Worked problems: an antibody Fv against a YdhG-like domain-containing protein

The target is a YdhG-like domain-containing protein from Chitinophagaceae; the sequence shown may be one domain of it.

Target sequence: MALSKHIHNPESVTAFIQNLAPEFALLITAVRQTILNADPRIGEHIKWNAPSFFYIGALPAFDAKTYQRDLLVIHTQKDIALLIFPTGDRIPDSRGILEGNYTDGRRMITIHNMQELQEKAKDLQALIQLWIQEITAKL

Starting design, an antibody Fv with heavy chain (HC) and light chain (LC): VH: EVQLVESGGGLIQPGGSLRLSCAASGLLFVMNDMSWVRQAPGKGLEWVSVLQLVFGPKYAGSVKGRFTISRDNSKNTLYLQMNSLRAEDTAVYYCARLTGRSAFDVWGQGTTVTVSS VL: DIQMTQSPSSLSASVGDRVTITCRASQSIGSGLNWYQQKPGKAPKLLIYAASKLQSGVPSRFSGSGSGTDFTLTISSLQPEDFATYYCQQAKLNSPITFGPGTKVDIK

Modelled complex:
Amino acid sequence: MALSKHIHNPESVTAFIQNLAPEFALLITAVRQTILNADPRIGEHIKWNAPSFFYIGALPAFDAKTYQRDLLVIHTQKDIALLIFPTGDRIPDSRGILEGNYTDGRRMITIHNMQELQEKAKDLQALIQLWIQEITAKL
Amino acid sequence: EVQLVESGGGLIQPGGSLRLSCAASGLLFVMNDMSWVRQAPGKGLEWVSVLQLVFGPKYAGSVKGRFTISRDNSKNTLYLQMNSLRAEDTAVYYCARLTGRSAFDVWGQGTTVTVSS
Amino acid sequence: DIQMTQSPSSLSASVGDRVTITCRASQSIGSGLNWYQQKPGKAPKLLIYAASKLQSGVPSRFSGSGSGTDFTLTISSLQPEDFATYYCQQAKLNSPITFGPGTKVDIK
Repeated sequence: MALSKHIHNPESVTAFIQNLAPEFALLITAVRQTILNADPRIGEHIKWNAPSFFYIGALPAFDAKTYQRDLLVIHTQKDIALLIFPTGDRIPDSRGILEGNYTDGRRMITIHNMQELQEKAKDLQALIQLWIQEITAKL
Repeated sequence: EVQLVESGGGLIQPGGSLRLSCAASGLLFVMNDMSWVRQAPGKGLEWVSVLQLVFGPKYAGSVKGRFTISRDNSKNTLYLQMNSLRAEDTAVYYCARLTGRSAFDVWGQGTTVTVSS
Repeated sequence: DIQMTQSPSSLSASVGDRVTITCRASQSIGSGLNWYQQKPGKAPKLLIYAASKLQSGVPSRFSGSGSGTDFTLTISSLQPEDFATYYCQQAKLNSPITFGPGTKVDIK
């Protein structure tokens, strides 16, 4: 399929999670809920073959290759949630929770289990709110 | 089909205790944030408590210290333990699922608690 | 705690009327505002989440708008089944959940 619009599709994300092993599905569900709870303007769908999150509100025109609307994707591997922020280098990370130094601007947060999510959840939500402020500052 | 069924309401004297139950079906209970919302006779809706997967339990100020929310995942059941009951706790108590948008998208039918001497 | 008010407290309207209900928060809640419909003796039903997003299965005559402190629920053409009480609910991150006092919509 050619690039589809960013359309909020919670059913597709639910279906993805239902195909995971039960305990890992619990972790991914908790991560999903943490992300969505950070701001009601975060939408979700499947992109990059994984649960992906984006800003659903109005934005000025932008080049799709900049991924300006895309917040993060959750890549799933062996009981590990790897959150990849395509434009993570543009987020003011005052708490220092973003990982990586990729020249393409992507950054990550690795979450191994529920305890680690509980420890990082508030900082993750604060980071998401900073991202929202960054992308909406341009009107 | 997701269903929530409350039980355990009744008539109790002030100072008494009561435990409400909410049986859930048609959903993976362990994966859901769950809440209690009440409505006094002739009044509006009042949030009571929520049990979140990541952040644990939270309570409205009016019930903090007296009410305890808990869950038994093996029984797909949410509980509200209500101690030191007061007349102002008289209400229909609803069990509800809280979404990632902090909206209550599934509700039970309610169970009535009457606190009267 | 964030206080919610609703206006009007009640209204009378005829089938086919456009109905507008407002909700105000005591501080900014962004777009974290949900709307519910409740009929007598029944549990509430979610209509609108995130200020303007229509819940699945809710008729398109319902719409929501607003951000910050002022929000509006609109019924574009009132139907007989829409006579009910409507509640707004704020859901700002890290704040206790609170509901508005409700707006009763009666048949004229």

Structures and outcomes alike are computed, not measured: the effect of each substitution is inferred from a model's prediction of the interface. Residues are numbered sequentially along each chain shown, and each mutant is compared with the incumbent, the best design so far.

Problem. Two neighbours in CDR-H2 change together: HC V54M and HC F55E. Would this pair likely compromise the hold of the binder on the target?

Solution. Yes, the predicted hold is far weaker, and the starting design remains the incumbent. There, HC V54 packs against the target's A30, L117 and Q118, while HC F55 covers the target's A121, K122 and Q125. With M54 and E55 the model no longer settles on a reliable placement. E55 gives up the broad aromatic face of F55, which may be part of the reason, but the two substitutions cannot be separated.

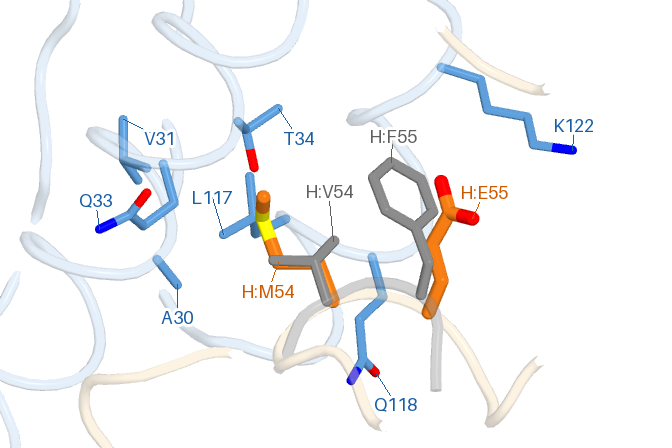
HC V54M and F55E laid onto the earlier design's pose, with the old side chains gray, the new ones orange and target residues, including A30, L117, Q118 and K122, blue. In every panel, a dashed line is a polar contact in that particular model; a bond that most other predictions lack is treated as absent in the text.

Problem. HC G100N, in CDR-H3, is combined with LC L93F, in CDR-L3. Determine whether this mutant retains, exceeds or falls short of the predicted binding of the incumbent.

Solution. It falls far short, so the incumbent stays. In the incumbent, the backbone of HC G100 hydrogen-bonds with the backbone of the target's N37, and LC L93 packs on the target's N37 and Q125. Neither contact survives in a dependable pose. Both new side chains are larger than the old, and crowding around N37 is a plausible cause, though the share of each is unknown.

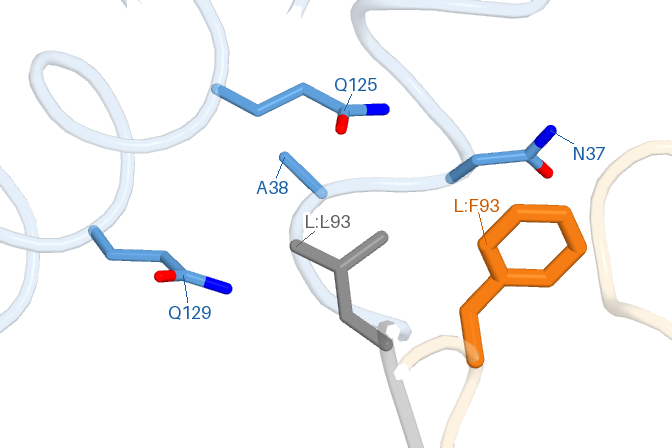
LC L93F beside the target's N37, A38, Q125 and Q129.

Problem. HC F55H, in CDR-H2, is made with HC R101M, in CDR-H3. How does this pair alter the way the binder is predicted to recognise the target?

Solution. Its predicted strength is about unchanged, but the binding pose is different; the incumbent is kept. HC F55 leaves the target's A121, K122 and Q125, and H55 instead packs on the target's Y67 and hydrogen-bonds to D104. HC R101 had used its side chain to hydrogen-bond to the target's H8 and to the backbone of P40 and I42; M101 now packs on T103. Histidine can both stack and hydrogen-bond, which probably suits the new location. The result says little about either substitution at the original site.

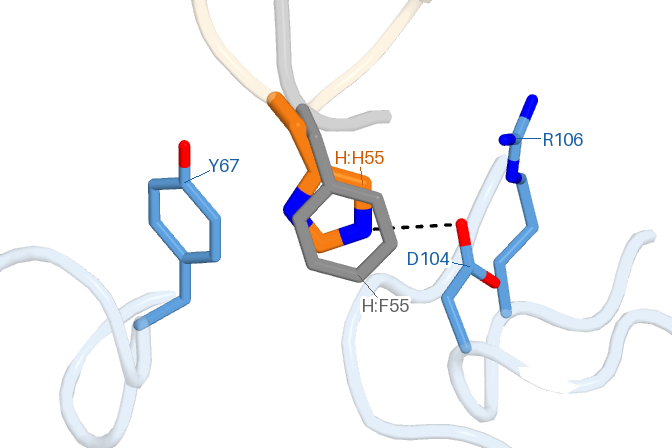
HC F55H in the new pose, with the old binder laid onto it, near the target's Y67, D104 and R106.

Problem. HC V54Q, in CDR-H2, is paired with LC K53F, in CDR-L2. Would the two likely compromise the hold of the binder on the target?

Solution. Yes, the predicted loss is large, and the incumbent is unchanged. HC V54 sits against the target's A30, L117 and Q118, whereas LC K53 makes only marginal contact with the target's I56. The mutant has no reliable predicted pose. Glutamine, like the methionine tried earlier at this position, is longer than valine, so a compact side chain may matter here; both tests carried a second substitution.

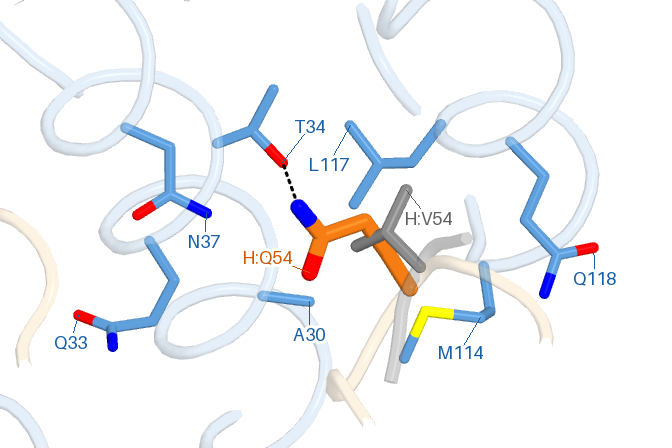
HC V54Q among target residues including A30, Q33, L117 and Q118.

Problem. A single substitution, HC L53K, puts a positive charge in CDR-H2. Does this mutant retain, exceed or fall short of the incumbent's predicted binding?

Solution. It falls far short, and the incumbent stands. HC L53 packs on the target's L26, one greasy side chain against another. With K53, the predicted placement is no longer trustworthy. Since nothing else changes, the loss belongs to this substitution, probably because a charged group is poorly matched to a leucine.

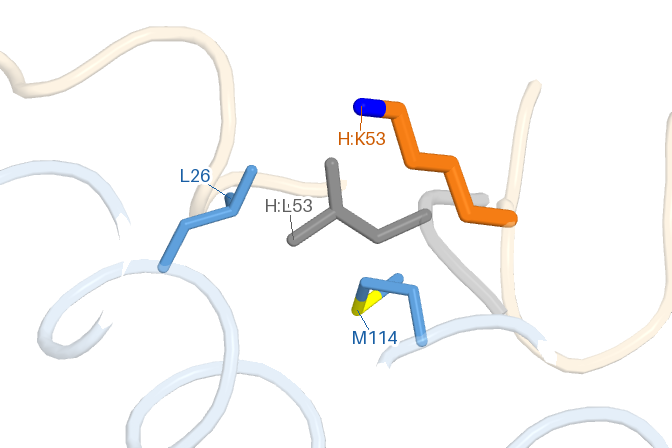
HC L53K laid onto the earlier design's pose, with the target's L26 and M114.

Problem. LC G32W replaces the smallest residue with the largest in CDR-L1. How does it alter the predicted recognition of the target?

Solution. Recognition improves, and this mutant becomes the incumbent. LC G32 has only a glancing contact with the target's P40. W32 packs across the target's N37, A38, D39 and P40, while LC L93 gives up its packing on N37. The wide aromatic surface likely more than repays that loss.

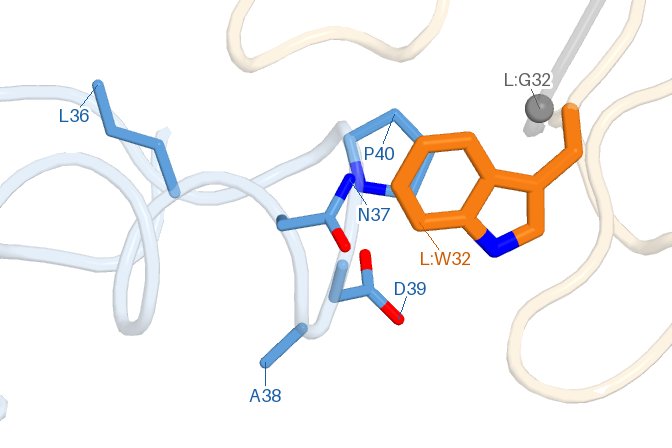
LC G32W against the target's L36, N37, A38, D39 and P40.

Problem. HC M31A, in CDR-H1, comes with HC S102Q, in CDR-H3. Would this mutant likely compromise the hold of the binder on the target?

Solution. Yes, the predicted hold is plainly weaker, and the LC W32 design remains the incumbent. In it, HC M31 packs on the target's A25, L26 and T29, and its backbone hydrogen-bonds to the target's Q33; A31 keeps only the packing on T29. HC S102 trades its hydrogen bond to the target's N37 for packing by Q102. The short alanine probably leaves surface uncovered, but the paired test cannot assign the whole loss to it.

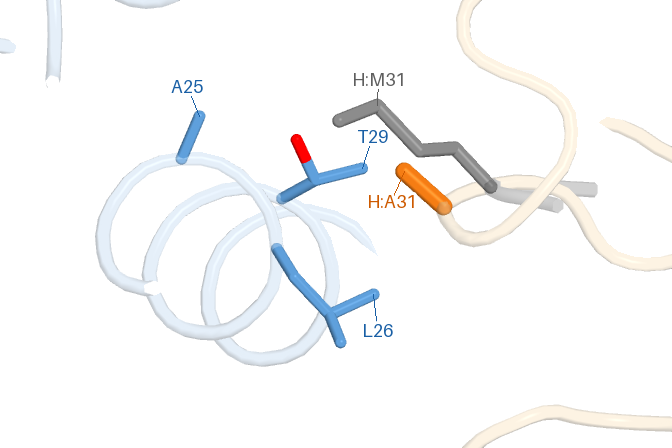
HC M31A beside the target's A25, L26 and T29.

Problem. HC S102F, in CDR-H3, is tested alone. Is the incumbent's predicted binding retained, exceeded or missed?

Solution. It is retained, at about the same level, so the incumbent is not replaced. The hydrogen bond from HC S102 to the target's N37 disappears, and F102 packs on N37 instead. HC R101 also gains packing on the target's P40. The new packing seems to offset the lost polar contact, which suggests that this bond is not essential.

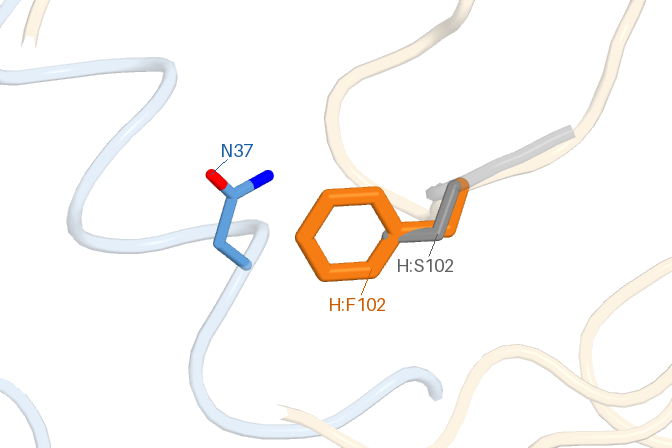
HC S102F at the target's N37.

Problem. HC F55L, in CDR-H2, is joined by LC A50K, in CDR-L2. How does the pair alter the predicted recognition of the target?

Solution. Recognition worsens greatly, and the incumbent holds its place. HC F55 packs on the target's A121, K122 and Q125; LC A50 only grazes the target's P40. Neither new residue has a dependable predicted position. Leucine is still hydrophobic but lacks phenylalanine's aromatic ring, so greasiness alone may not be enough at HC 55. The added lysine could also contribute.

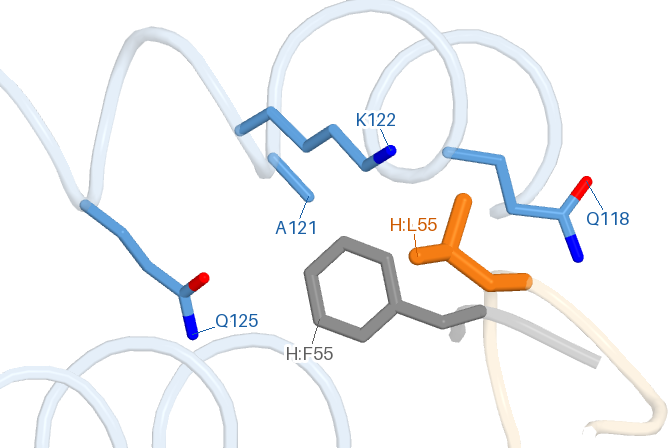
HC F55L laid onto the earlier design's pose, with the target's Q118, A121, K122 and Q125.

Problem. HC D33Y exchanges a small acid for a bulky aromatic residue in CDR-H1. Would it likely compromise the hold of the binder on the target?

Solution. Yes, severely, according to the prediction; the incumbent stays. HC D33 makes just a slight contact with the target's Q33, yet Y33 leaves the model without a reliable pose. As the only change, it carries the loss. The tyrosine is probably too bulky for this position.

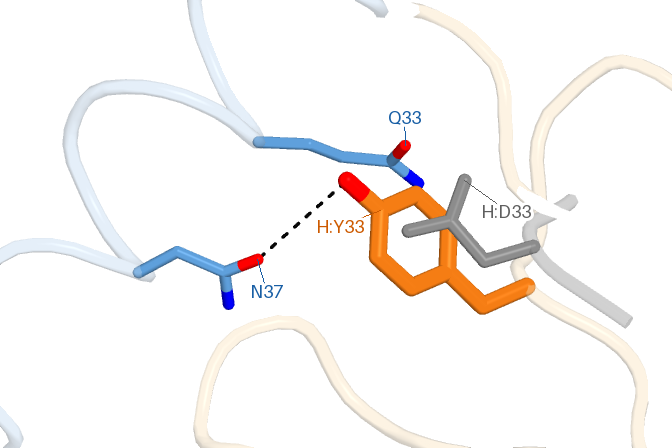
HC D33Y near the target's Q33 and N37.

Problem. HC D33E, in CDR-H1, lengthens an acid while keeping its charge, and LC K53S, in CDR-L2, shortens a lysine. Is the incumbent's predicted binding retained, exceeded or missed?

Solution. It is exceeded, and this mutant becomes the incumbent. HC E33 now packs on the target's Q33, where D33 hardly reached. HC L53 also packs on Q33, and the backbones of HC V54 and HC T99 hydrogen-bond to the target's Q118 and Q33. In return, HC F55 loses Q125, HC R101 loses its bond to the P40 backbone, and HC S102 loses its bond to N37. LC S53 has no steady target contact, replacing a lysine that only brushed I56. The longer acid probably helps, though the gain belongs to the pair.

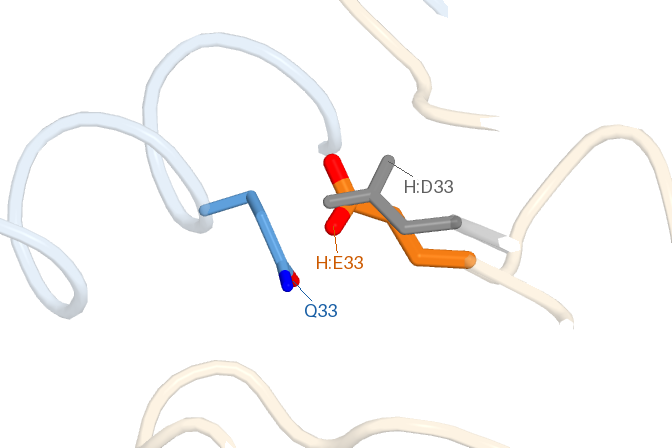
HC D33E at the target's Q33.

Problem. HC L53F, in CDR-H2, is combined with LC S31R, in CDR-L1. How do they alter the predicted recognition of the target?

Solution. Recognition is about unchanged, and the incumbent remains. HC L53 packs on the target's A30 and Q33; F53 keeps both and adds T29. LC S31 lightly touches the target's P40, while R31 packs on R41. HC M31 shifts from the target's A25 and L26 to T14 and I17, and HC L28 gains Q18. More contact brings no predicted gain, perhaps partly because R31 and R41 carry like charges.

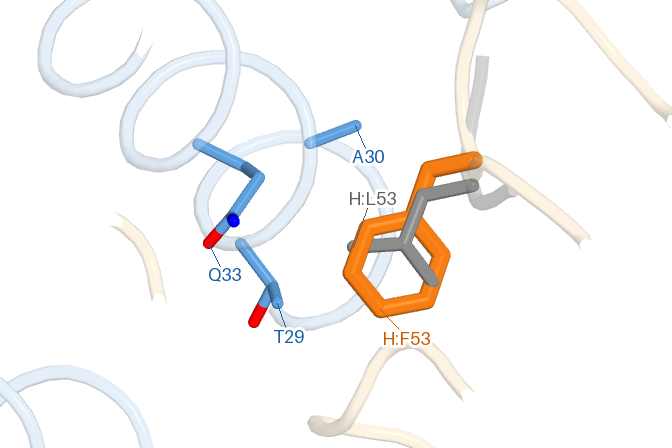
HC L53F with the target's T29, A30 and Q33.

Problem. In CDR-H3, HC R101A removes a long charged side chain and HC S102R adds one next door. Would this likely compromise the hold of the binder on the target?

Solution. Unlikely; the predicted hold tightens, and this mutant becomes the incumbent. HC R101 packs on the target's H8 and hydrogen-bonds to the backbone of I42. A101 gives up both and packs on P40. HC R102, like S102 before it, only skims N37. Elsewhere, HC M31 moves from the target's A25, L26 and T29 to I17 and Q18, and HC F55 gains Q118. The small alanine may let the loop sit better on P40, but the contacts do not fully explain the gain or divide it between the substitutions.

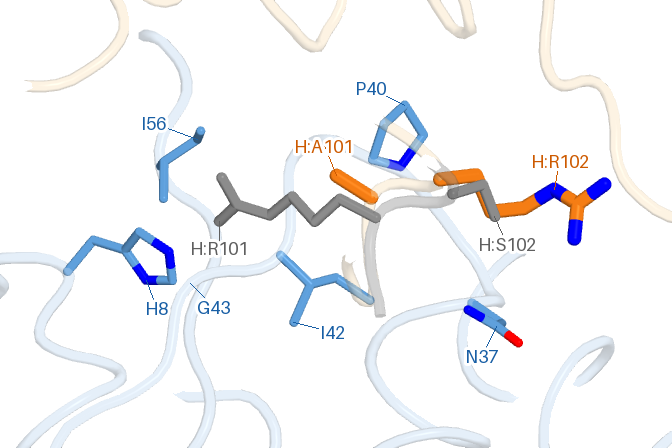
HC R101A and S102R around target residues including H8, N37, P40 and I42.

Problem. HC T99R and HC R102P both fall in CDR-H3. Does this mutant retain, exceed or fall short of the incumbent's predicted binding?

Solution. It falls far short, and the incumbent is retained. HC T99 lightly touches the target's Q33 and N37; R99 comes close to the target's R32, and repulsion between the two positive charges is a likely contributor. P102 still only skims N37. HC E33 gains a hydrogen bond to N37, but HC M31 returns to A25 and L26, losing I17 and Q18, and HC F55 loses Q118. The effect of the proline is not isolated.

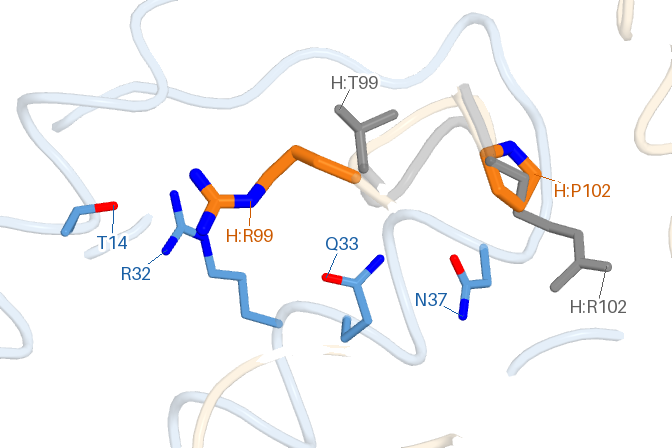
HC T99R and R102P with the target's T14, R32, Q33 and N37.

The best design overall is therefore the one carrying LC G32W, HC D33E, LC K53S, HC R101A and HC S102R. It is predicted to bind far better than the starting design.

Final design: VH: EVQLVESGGGLIQPGGSLRLSCAASGLLFVMNEMSWVRQAPGKGLEWVSVLQLVFGPKYAGSVKGRFTISRDNSKNTLYLQMNSLRAEDTAVYYCARLTGARAFDVWGQGTTVTVSS VL: DIQMTQSPSSLSASVGDRVTITCRASQSIGSWLNWYQQKPGKAPKLLIYAASSLQSGVPSRFSGSGSGTDFTLTISSLQPEDFATYYCQQAKLNSPITFGPGTKVDIK

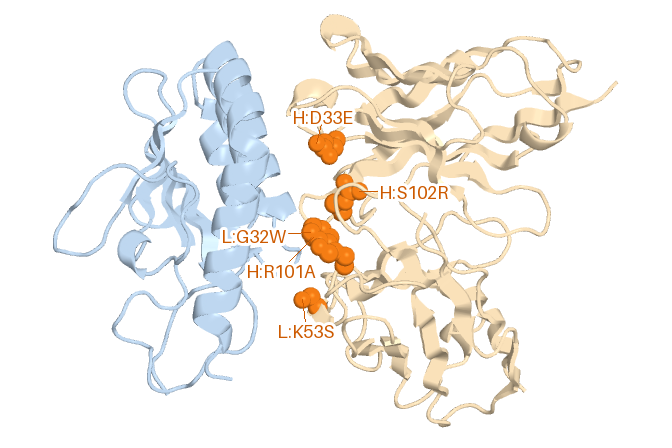
The whole final complex, with the target pale blue, the binder pale orange and the side chains that differ from the start as orange spheres.

What does this target want from a binder? The predictions favor a hydrophobic CDR-H2 over its helical residues. HC 53 accepts leucine or phenylalanine but not lysine. HC 54 seems to want compact valine, against the target's A30, L117 and Q118, and HC 55 seems to want phenylalanine, against Q118 and A121; their replacements were always tested in pairs. In CDR-H1, a long hydrophobic residue such as methionine looks useful at HC 31, and glutamate suits HC 33 beside the target's Q33, whereas tyrosine does not.

Around the target's N37 and P40, the clearest single gain is a broad aromatic residue at LC 32. Glycine at HC 100 and leucine at LC 93 are the safer choices, though their replacements were only tried together. Alanine at HC 101 works alongside arginine at HC 102, a position that also tolerates phenylalanine. The predictions advise against a positive charge at HC 53 and, more tentatively, at HC 99 near the target's R32.